The target is recombination endonuclease VII from Studiervirinae.

Target sequence: MRTCSRCGSTKESTEFRKINGWCISCVREDNRLRYHRNKGTDAGEAHRLSARKSWLKKAYGLTLEEYDTMFDSQKGRCAICSDIIFKHGSIESKNNVAHVDHCHDSGIVRGLLCGTCNSALGKFGDKVAVLRAAIAYLEKYNV

Starting antibody Fv, numbered sequentially along each chain: VH: QVQLVQSGAEVKKPGESVKVSCKASGYDVSYGGLHWVRQAPGQGLEWMGWILPLFGLIQYNEKFKGRVTITADKSTSTAYMELSSLRSEDTAVYYCARMSYRDDYWGQGTTVTVSS VL: DIQMTQSPSSLSASVGDRVTITCKASQNLRPPPAWYQQKPGKAPKLLISSDGILQSGVPSRFSGSGSGTDFTLTISSLQPEDFATYFCQQDIWTGSTFGQGTKVEIK

Predicted starting complex, target first:
Amino acid sequence: MRTCSRCGSTKESTEFRKINGWCISCVREDNRLRYHRNKGTDAGEAHRLSARKSWLKKAYGLTLEEYDTMFDSQKGRCAICSDIIFKHGSIESKNNVAHVDHCHDSGIVRGLLCGTCNSALGKFGDKVAVLRAAIAYLEKYNV
Amino acid sequence: QVQLVQSGAEVKKPGESVKVSCKASGYDVSYGGLHWVRQAPGQGLEWMGWILPLFGLIQYNEKFKGRVTITADKSTSTAYMELSSLRSEDTAVYYCARMSYRDDYWGQGTTVTVSS
Amino acid sequence: DIQMTQSPSSLSASVGDRVTITCKASQNLRPPPAWYQQKPGKAPKLLISSDGILQSGVPSRFSGSGSGTDFTLTISSLQPEDFATYFCQQDIWTGSTFGQGTKVEIK
Repeated sequence: MRTCSRCGSTKESTEFRKINGWCISCVREDNRLRYHRNKGTDAGEAHRLSARKSWLKKAYGLTLEEYDTMFDSQKGRCAICSDIIFKHGSIESKNNVAHVDHCHDSGIVRGLLCGTCNSALGKFGDKVAVLRAAIAYLEKYNV
Repeated sequence: QVQLVQSGAEVKKPGESVKVSCKASGYDVSYGGLHWVRQAPGQGLEWMGWILPLFGLIQYNEKFKGRVTITADKSTSTAYMELSSLRSEDTAVYYCARMSYRDDYWGQGTTVTVSS
Repeated sequence: DIQMTQSPSSLSASVGDRVTITCKASQNLRPPPAWYQQKPGKAPKLLISSDGILQSGVPSRFSGSGSGTDFTLTISSLQPEDFATYFCQQDIWTGSTFGQGTKVEIK
């Protein structure tokens, strides 16, 4: 249980981002308020979607529809740790963006990961044997 | 309206294979994860695996890996589960299910009976 | 491999009783488990998604709670149509696991 620093409500840790003190509800409300303040920026939203589409295609060969399908199939959560993730280019994404994970050899997209899990796989060289050794190491100390 | 309609009941002998179909209507089978779950008489639910056809992603329960094959045909919006080297303990009702963010949809179940 | 252990395996209760079913995971779960109801001869029906959201048409007497390894499904006032078997499920990207089920019977 954590207490939101903006609204004061006490909520499950899954209703919070890992790195700030606001609950997801307050983050969404802030985004809503910013949207209304910037009502003359409809072109800005279209530009962000266009930039996301271009980035996905260039970096991963994915369409927006494919990305959204994966996100929805994962129920908006990291494929490894199930932490809440946000779509690339959204205002919320600066705190826990969905990273596209793919097999470097085959190019097959395996899922969307939070920044922490994505980085962790990279630091272990994407090697199953190393990951198994890390598990065994932790289990030795009752973790 | 999402619907999953499965193929009819099957009677098989030990050592044979069975292939159960699951036709999706109301959505494109490519765009949703489709699970296979079985239930032996008087027993609980046992997850067998799932497929997300859009990305060619498949996961199997290790218990069945090597005997189960899950596929999908995008052109007919139909998924398949094939279980080989059947044994009497494979007698069960086999379900396909789409487990989405807030909703689930289940097929009517396919009874597979394995007997000598 | 995560194991989901339900308790009790069966229980007898009267209409109007408060019923609590426990699901214990072999390791910490995130997200919490989903909960299913199954009546004889029928496919399972989702009651509570892993986000804790009550499914459309599911009465408010059903609720899920818990964190870490210990989770509960509560029926606040048992009704005749609630006599069924209940399953918890972890459904994550790498696979899915069901608990063995809890049968709720008429006392």

Every structure and every effect on binding described here was computed from a predicted model of the interface, and none was measured.

The first trial made the heavy-chain mutation Y101E in CDR-H3. The starting design could not be placed reliably on the target, so the tyrosine had no known partners. The mutant ranked lower and was dropped. Its placement was just as uncertain, which left no contacts to explain the result, though trading an aromatic ring for a carboxylate removes nonpolar surface and adds a charge that is costly to bury.

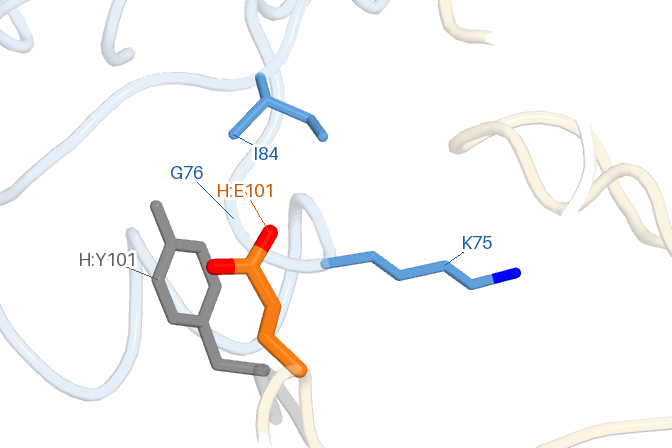
Heavy-chain Y101E near target K75, G76 and I84, with the old binder laid onto the new pose, the old side chain in gray, the new one in orange and target residues in blue. The close-ups each come from a single predicted structure, whose polar contacts are dashed; the text goes by what most predictions agree on, which may be fewer bonds.

The second trial gave the same tyrosine, still without assigned contacts, the opposite charge through heavy-chain Y101R. Predicted affinity fell, and the starting design was kept. Again no dependable pose emerged. Since both charges had fared worse, the position may prefer a less polar side chain.

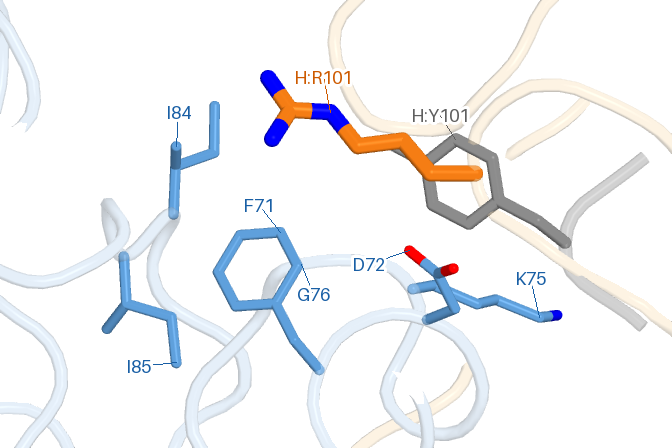
Heavy-chain Y101R with target F71, D72, K75, G76, I84 and I85.

Next came heavy-chain L57I in CDR-H2, at a leucine whose surroundings were likewise unresolved. This variant was predicted to bind better and became the best design so far. It could now be placed on the target, with I57 just grazing target M70 and R110. Such light contact hardly explains the gain. Isoleucine branches closer to the backbone than leucine does, and it may have steadied the loop.

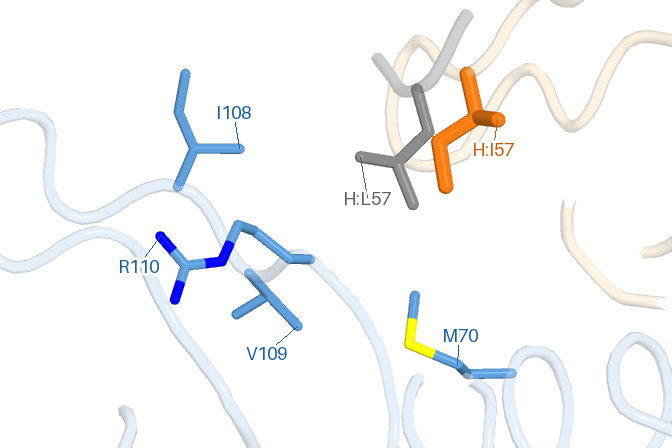
Heavy-chain L57I with target M70, I108, V109 and R110.

Trial 4 tried the same exchange nearby in CDR-H2. Heavy-chain L54I altered a leucine that rested against E66 and T69 on a target helix. The ranking was essentially unchanged, and leucine stayed. The isoleucine kept E66 but lost T69, while heavy-chain Y31 picked up packing with both. One hydrophobic residue seems to have made up for what the other gave away.

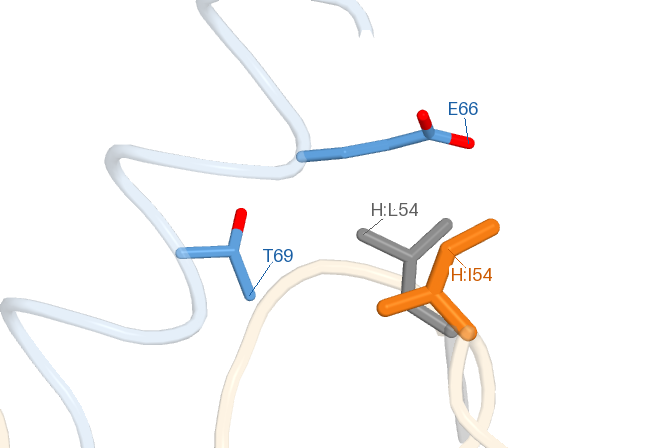
Heavy-chain L54I with target E66 and T69.

In trial 5, heavy-chain G33F put a phenyl ring in CDR-H1, where glycine had only brushed target S73. The result was a large predicted loss, and the mutation was discarded. The binder no longer had a well-defined position on the target. A broad, rigid ring was probably more than the space beside the helix could hold.

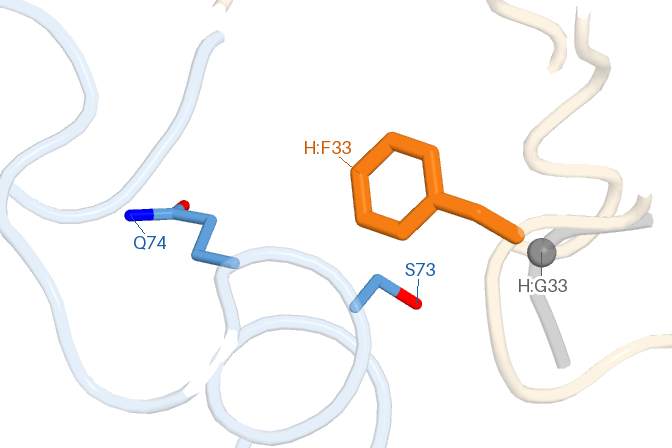
Heavy-chain G33F near target S73 and Q74, with the variant laid onto the earlier design's pose.

Trial 6 moved to CDR-L1 with light-chain P31A, replacing a proline that lay against R77 in a target loop. The mutation was predicted to stabilize the complex and joined heavy-chain L57I in the best design so far. Alanine preserved the packing with R77, but neighboring light-chain R30 lost its backbone hydrogen bond to target S82 and its salt bridge with D83. The contacts therefore do not account for the improvement. Removing proline's constraint on the backbone may have let the loop sit more comfortably.

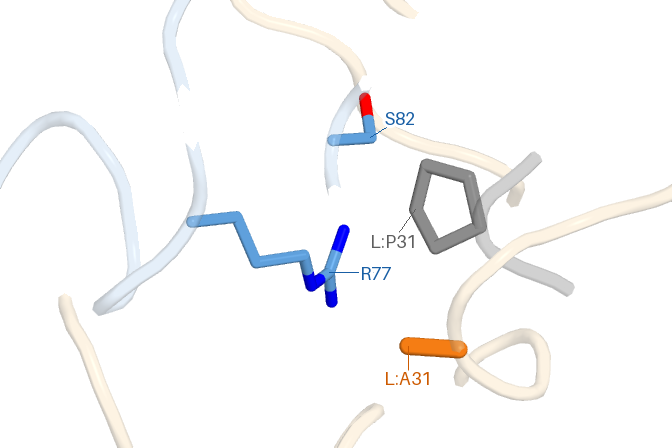
Light-chain P31A with target R77 and S82.

Light-chain S50N, the seventh trial, changed a CDR-L2 serine that was hydrogen-bonded to target R77. Predicted affinity held about level, so serine was retained. Asparagine packed against target K75, hydrogen-bonded to it, and made a backbone hydrogen bond with R77. Light-chain R30 also recovered its salt bridge with target D83, and light-chain W93 formed a hydrogen bond to the backbone of target R110. Extra polar contacts often yield little, since the groups involved must give up bonds to water, and that may have happened here.

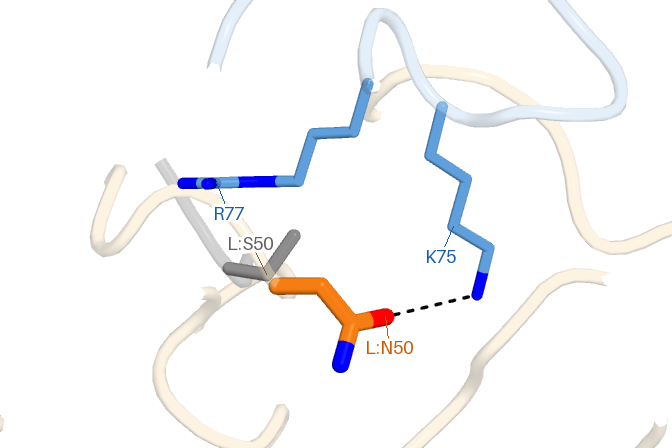
Light-chain S50N with target K75 and R77.

Trial 8 returned to CDR-H3 with heavy-chain Y101N. In the best design so far, this tyrosine lay against target D72, K75 and G76 and made a backbone hydrogen bond with D72. The variant was predicted to bind worse and was set aside. Asparagine held on to K75 alone, although the salt bridge between light-chain R30 and target D83 reappeared. Along with the glutamate and arginine results, this suggested that strongly polar side chains are a poor match here, perhaps because the residue lies along the hydrocarbon part of the lysine.

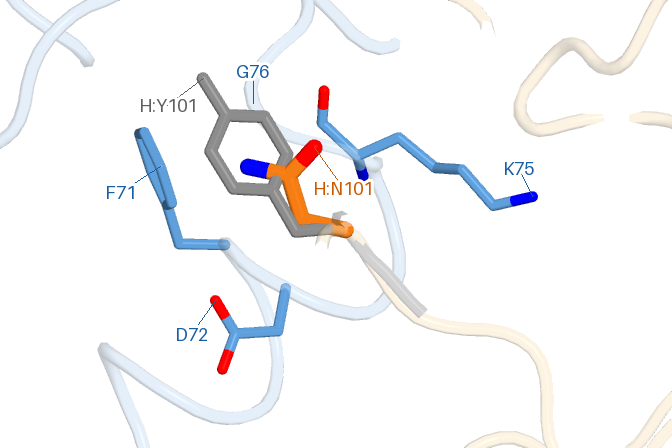
Heavy-chain Y101N with target F71, D72, K75 and G76.

The ninth trial combined heavy-chain Y31L/S100G. Y31 in CDR-H1 leaned on target E65, while S100 in CDR-H3 only skimmed target D72 and K75. The pair ranked about the same as the best design so far, and neither was kept. Both new residues reproduced the old contacts. Elsewhere, heavy-chain G33 gained a backbone hydrogen bond with target S73 and light-chain R30 paired with target D83, but heavy-chain D103 came close to the like charge of target D72. These shifts may have offset one another.

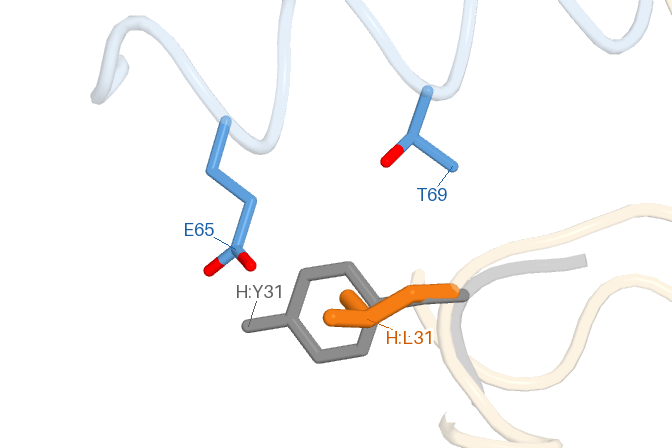
Heavy-chain Y31L with target E65 and T69.

For trial 10, light-chain A31R replaced the alanine that sat against target R77. Predicted affinity fell sharply, so alanine remained. The complex could no longer be modelled with confidence. Proline and alanine are both compact and uncharged, whereas a long, positive side chain would probably be crowded here and repelled by R77.

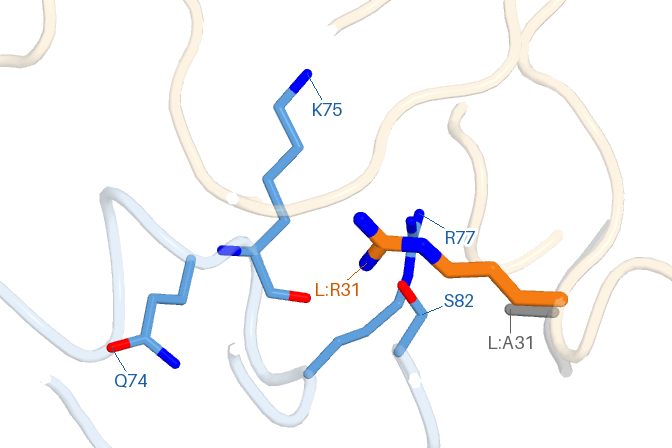
Light-chain A31R near target Q74, K75, R77 and S82, with the variant laid onto the earlier design's pose.

Trial 11 enlarged two small residues with heavy-chain G33R/S100W. The glycine had been in faint contact with target S73, and the serine with D72 and K75. The pair was predicted to destabilize the complex severely and was not carried forward. No reliable binding arrangement remained. Crowding against the target helix is a plausible cause, in keeping with the earlier phenylalanine at heavy-chain position 33, but the effects of the two mutations could not be separated.

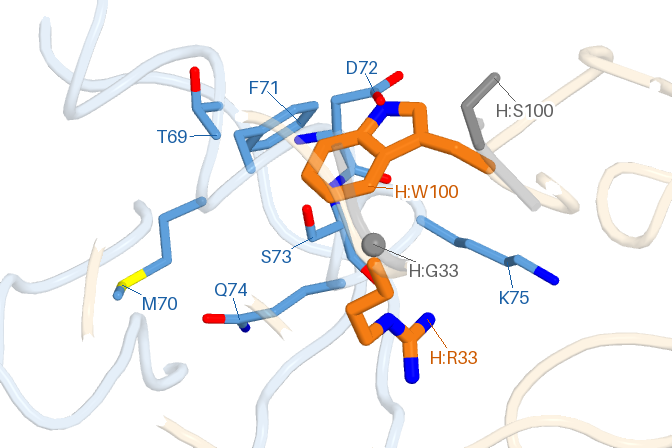
Heavy-chain G33R/S100W near target T69, M70, F71, D72, S73, Q74 and K75, with the variant laid onto the earlier design's pose.

Trial 12 paired heavy-chain Y31G with light-chain P32A. The tyrosine had packed against target E65, and the CDR-L1 proline had just reached target R77. This design ranked lower, leaving the best design so far in place. Glycine gave up E65 and made a backbone hydrogen bond with target T69, while alanine left R77 and only brushed target R28. Lost side-chain packing or looser loops could explain the decline, and either mutation might have been responsible.

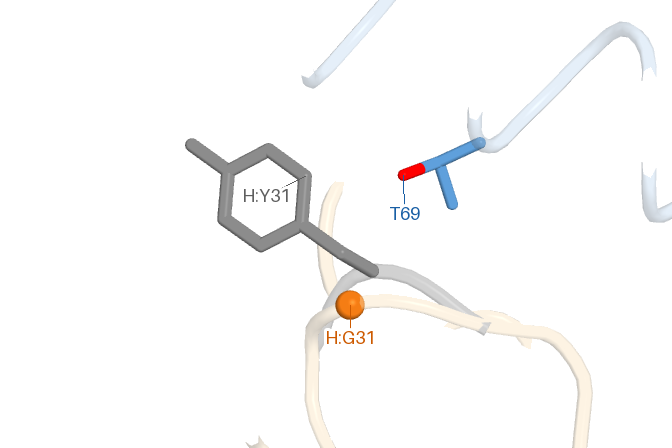
Heavy-chain Y31G near target T69, with the old binder laid onto the new pose.

Trial 13 introduced two leucines, heavy-chain G33L/Y101L. The glycine had made only marginal contact with target S73, while the tyrosine covered target D72, K75 and G76 and had its backbone hydrogen bond with D72. Together the mutations gave a large predicted gain, and both entered the best design so far. L33 now packed against S73, a contact that heavy-chain W50 gave up. L101 retained only K75, and light-chain R30 regained its salt bridge with target D83.

Leucine at heavy-chain position 33 may fill a gap that glycine left open, without the rigid breadth of phenylalanine. At position 101 it kept the same contact as asparagine had, but with a nonpolar side chain that may suit the stem of K75 better. Neither leucine was tried alone, so the credit belongs to the pair.

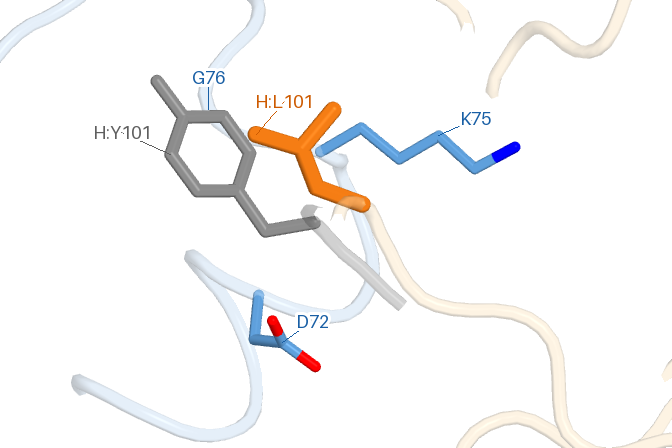
Heavy-chain Y101L with target D72, K75 and G76.

In trial 14, heavy-chain S100E placed a negative charge where serine lightly touched target D72 and K75. The mutation made no appreciable difference to predicted binding and was not adopted. Glutamate reached target S73 as well, but all its contacts stayed slight. It probably remained largely in solvent, where any attraction to K75 could have been balanced by repulsion from D72.

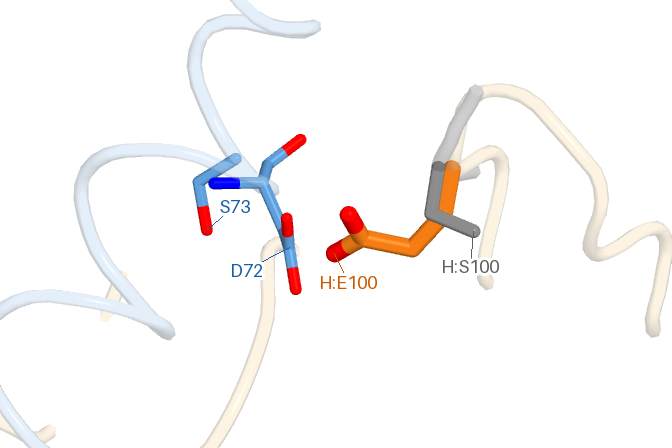
Heavy-chain S100E near target D72 and S73, with the old binder laid onto the new pose.

The best design overall came from trial 13 and carried heavy-chain G33L/L57I/Y101L with light-chain P31A. It ranked far higher than the starting design, and its interface was predicted with confidence.

Final sequence: VH: QVQLVQSGAEVKKPGESVKVSCKASGYDVSYGLLHWVRQAPGQGLEWMGWILPLFGIIQYNEKFKGRVTITADKSTSTAYMELSSLRSEDTAVYYCARMSLRDDYWGQGTTVTVSS VL: DIQMTQSPSSLSASVGDRVTITCKASQNLRAPPAWYQQKPGKAPKLLISSDGILQSGVPSRFSGSGSGTDFTLTISSLQPEDFATYFCQQDIWTGSTFGQGTKVEIK

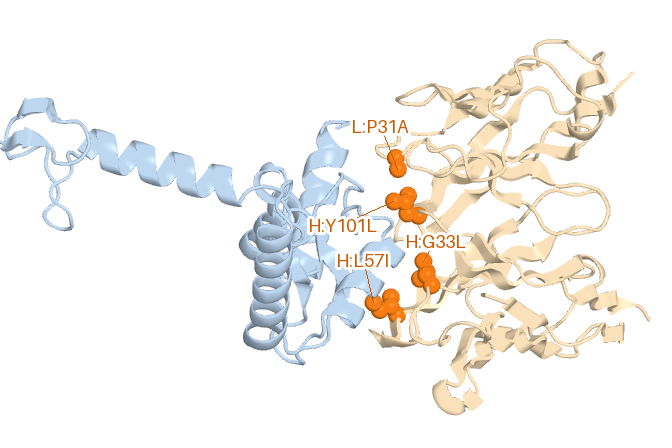
The whole final complex, with the target in pale blue, the binder in pale orange and the side chains that differ from the start as orange spheres.

Against this target, the predictions favor hydrophobic side chains along the helix running from E65 to Q74. Heavy-chain Y31 covers target E65 and T69, heavy-chain L54 covers E66 and T69, and heavy-chain F55 meets E66, M70 and V109. Light-chain W93 lies across target M70, S73, Q74 and A79. Medium-sized aliphatic residues are favored as a pair at heavy-chain positions 33 and 101, facing target S73 and K75, and isoleucine is preferred to leucine at heavy-chain position 57.

Beside the target loop that follows the helix, the predictions favor a small, neutral residue at light-chain position 31, against R77. The modelled salt bridges join light-chain D91 to target K75 and light-chain R30 to target D83, with R30 also resting on S82. D91 was never varied, and the R30 bridge came and went without tracking the ranking.

The predictions argue against phenylalanine at heavy-chain position 33, arginine at light-chain position 31, and charged or small polar residues at heavy-chain position 101. They also disfavor heavy-chain G33R together with S100W, and heavy-chain Y31G together with light-chain P32A. Overall, they favor nonpolar side chains sized to the available space over additional hydrogen bonds or charges.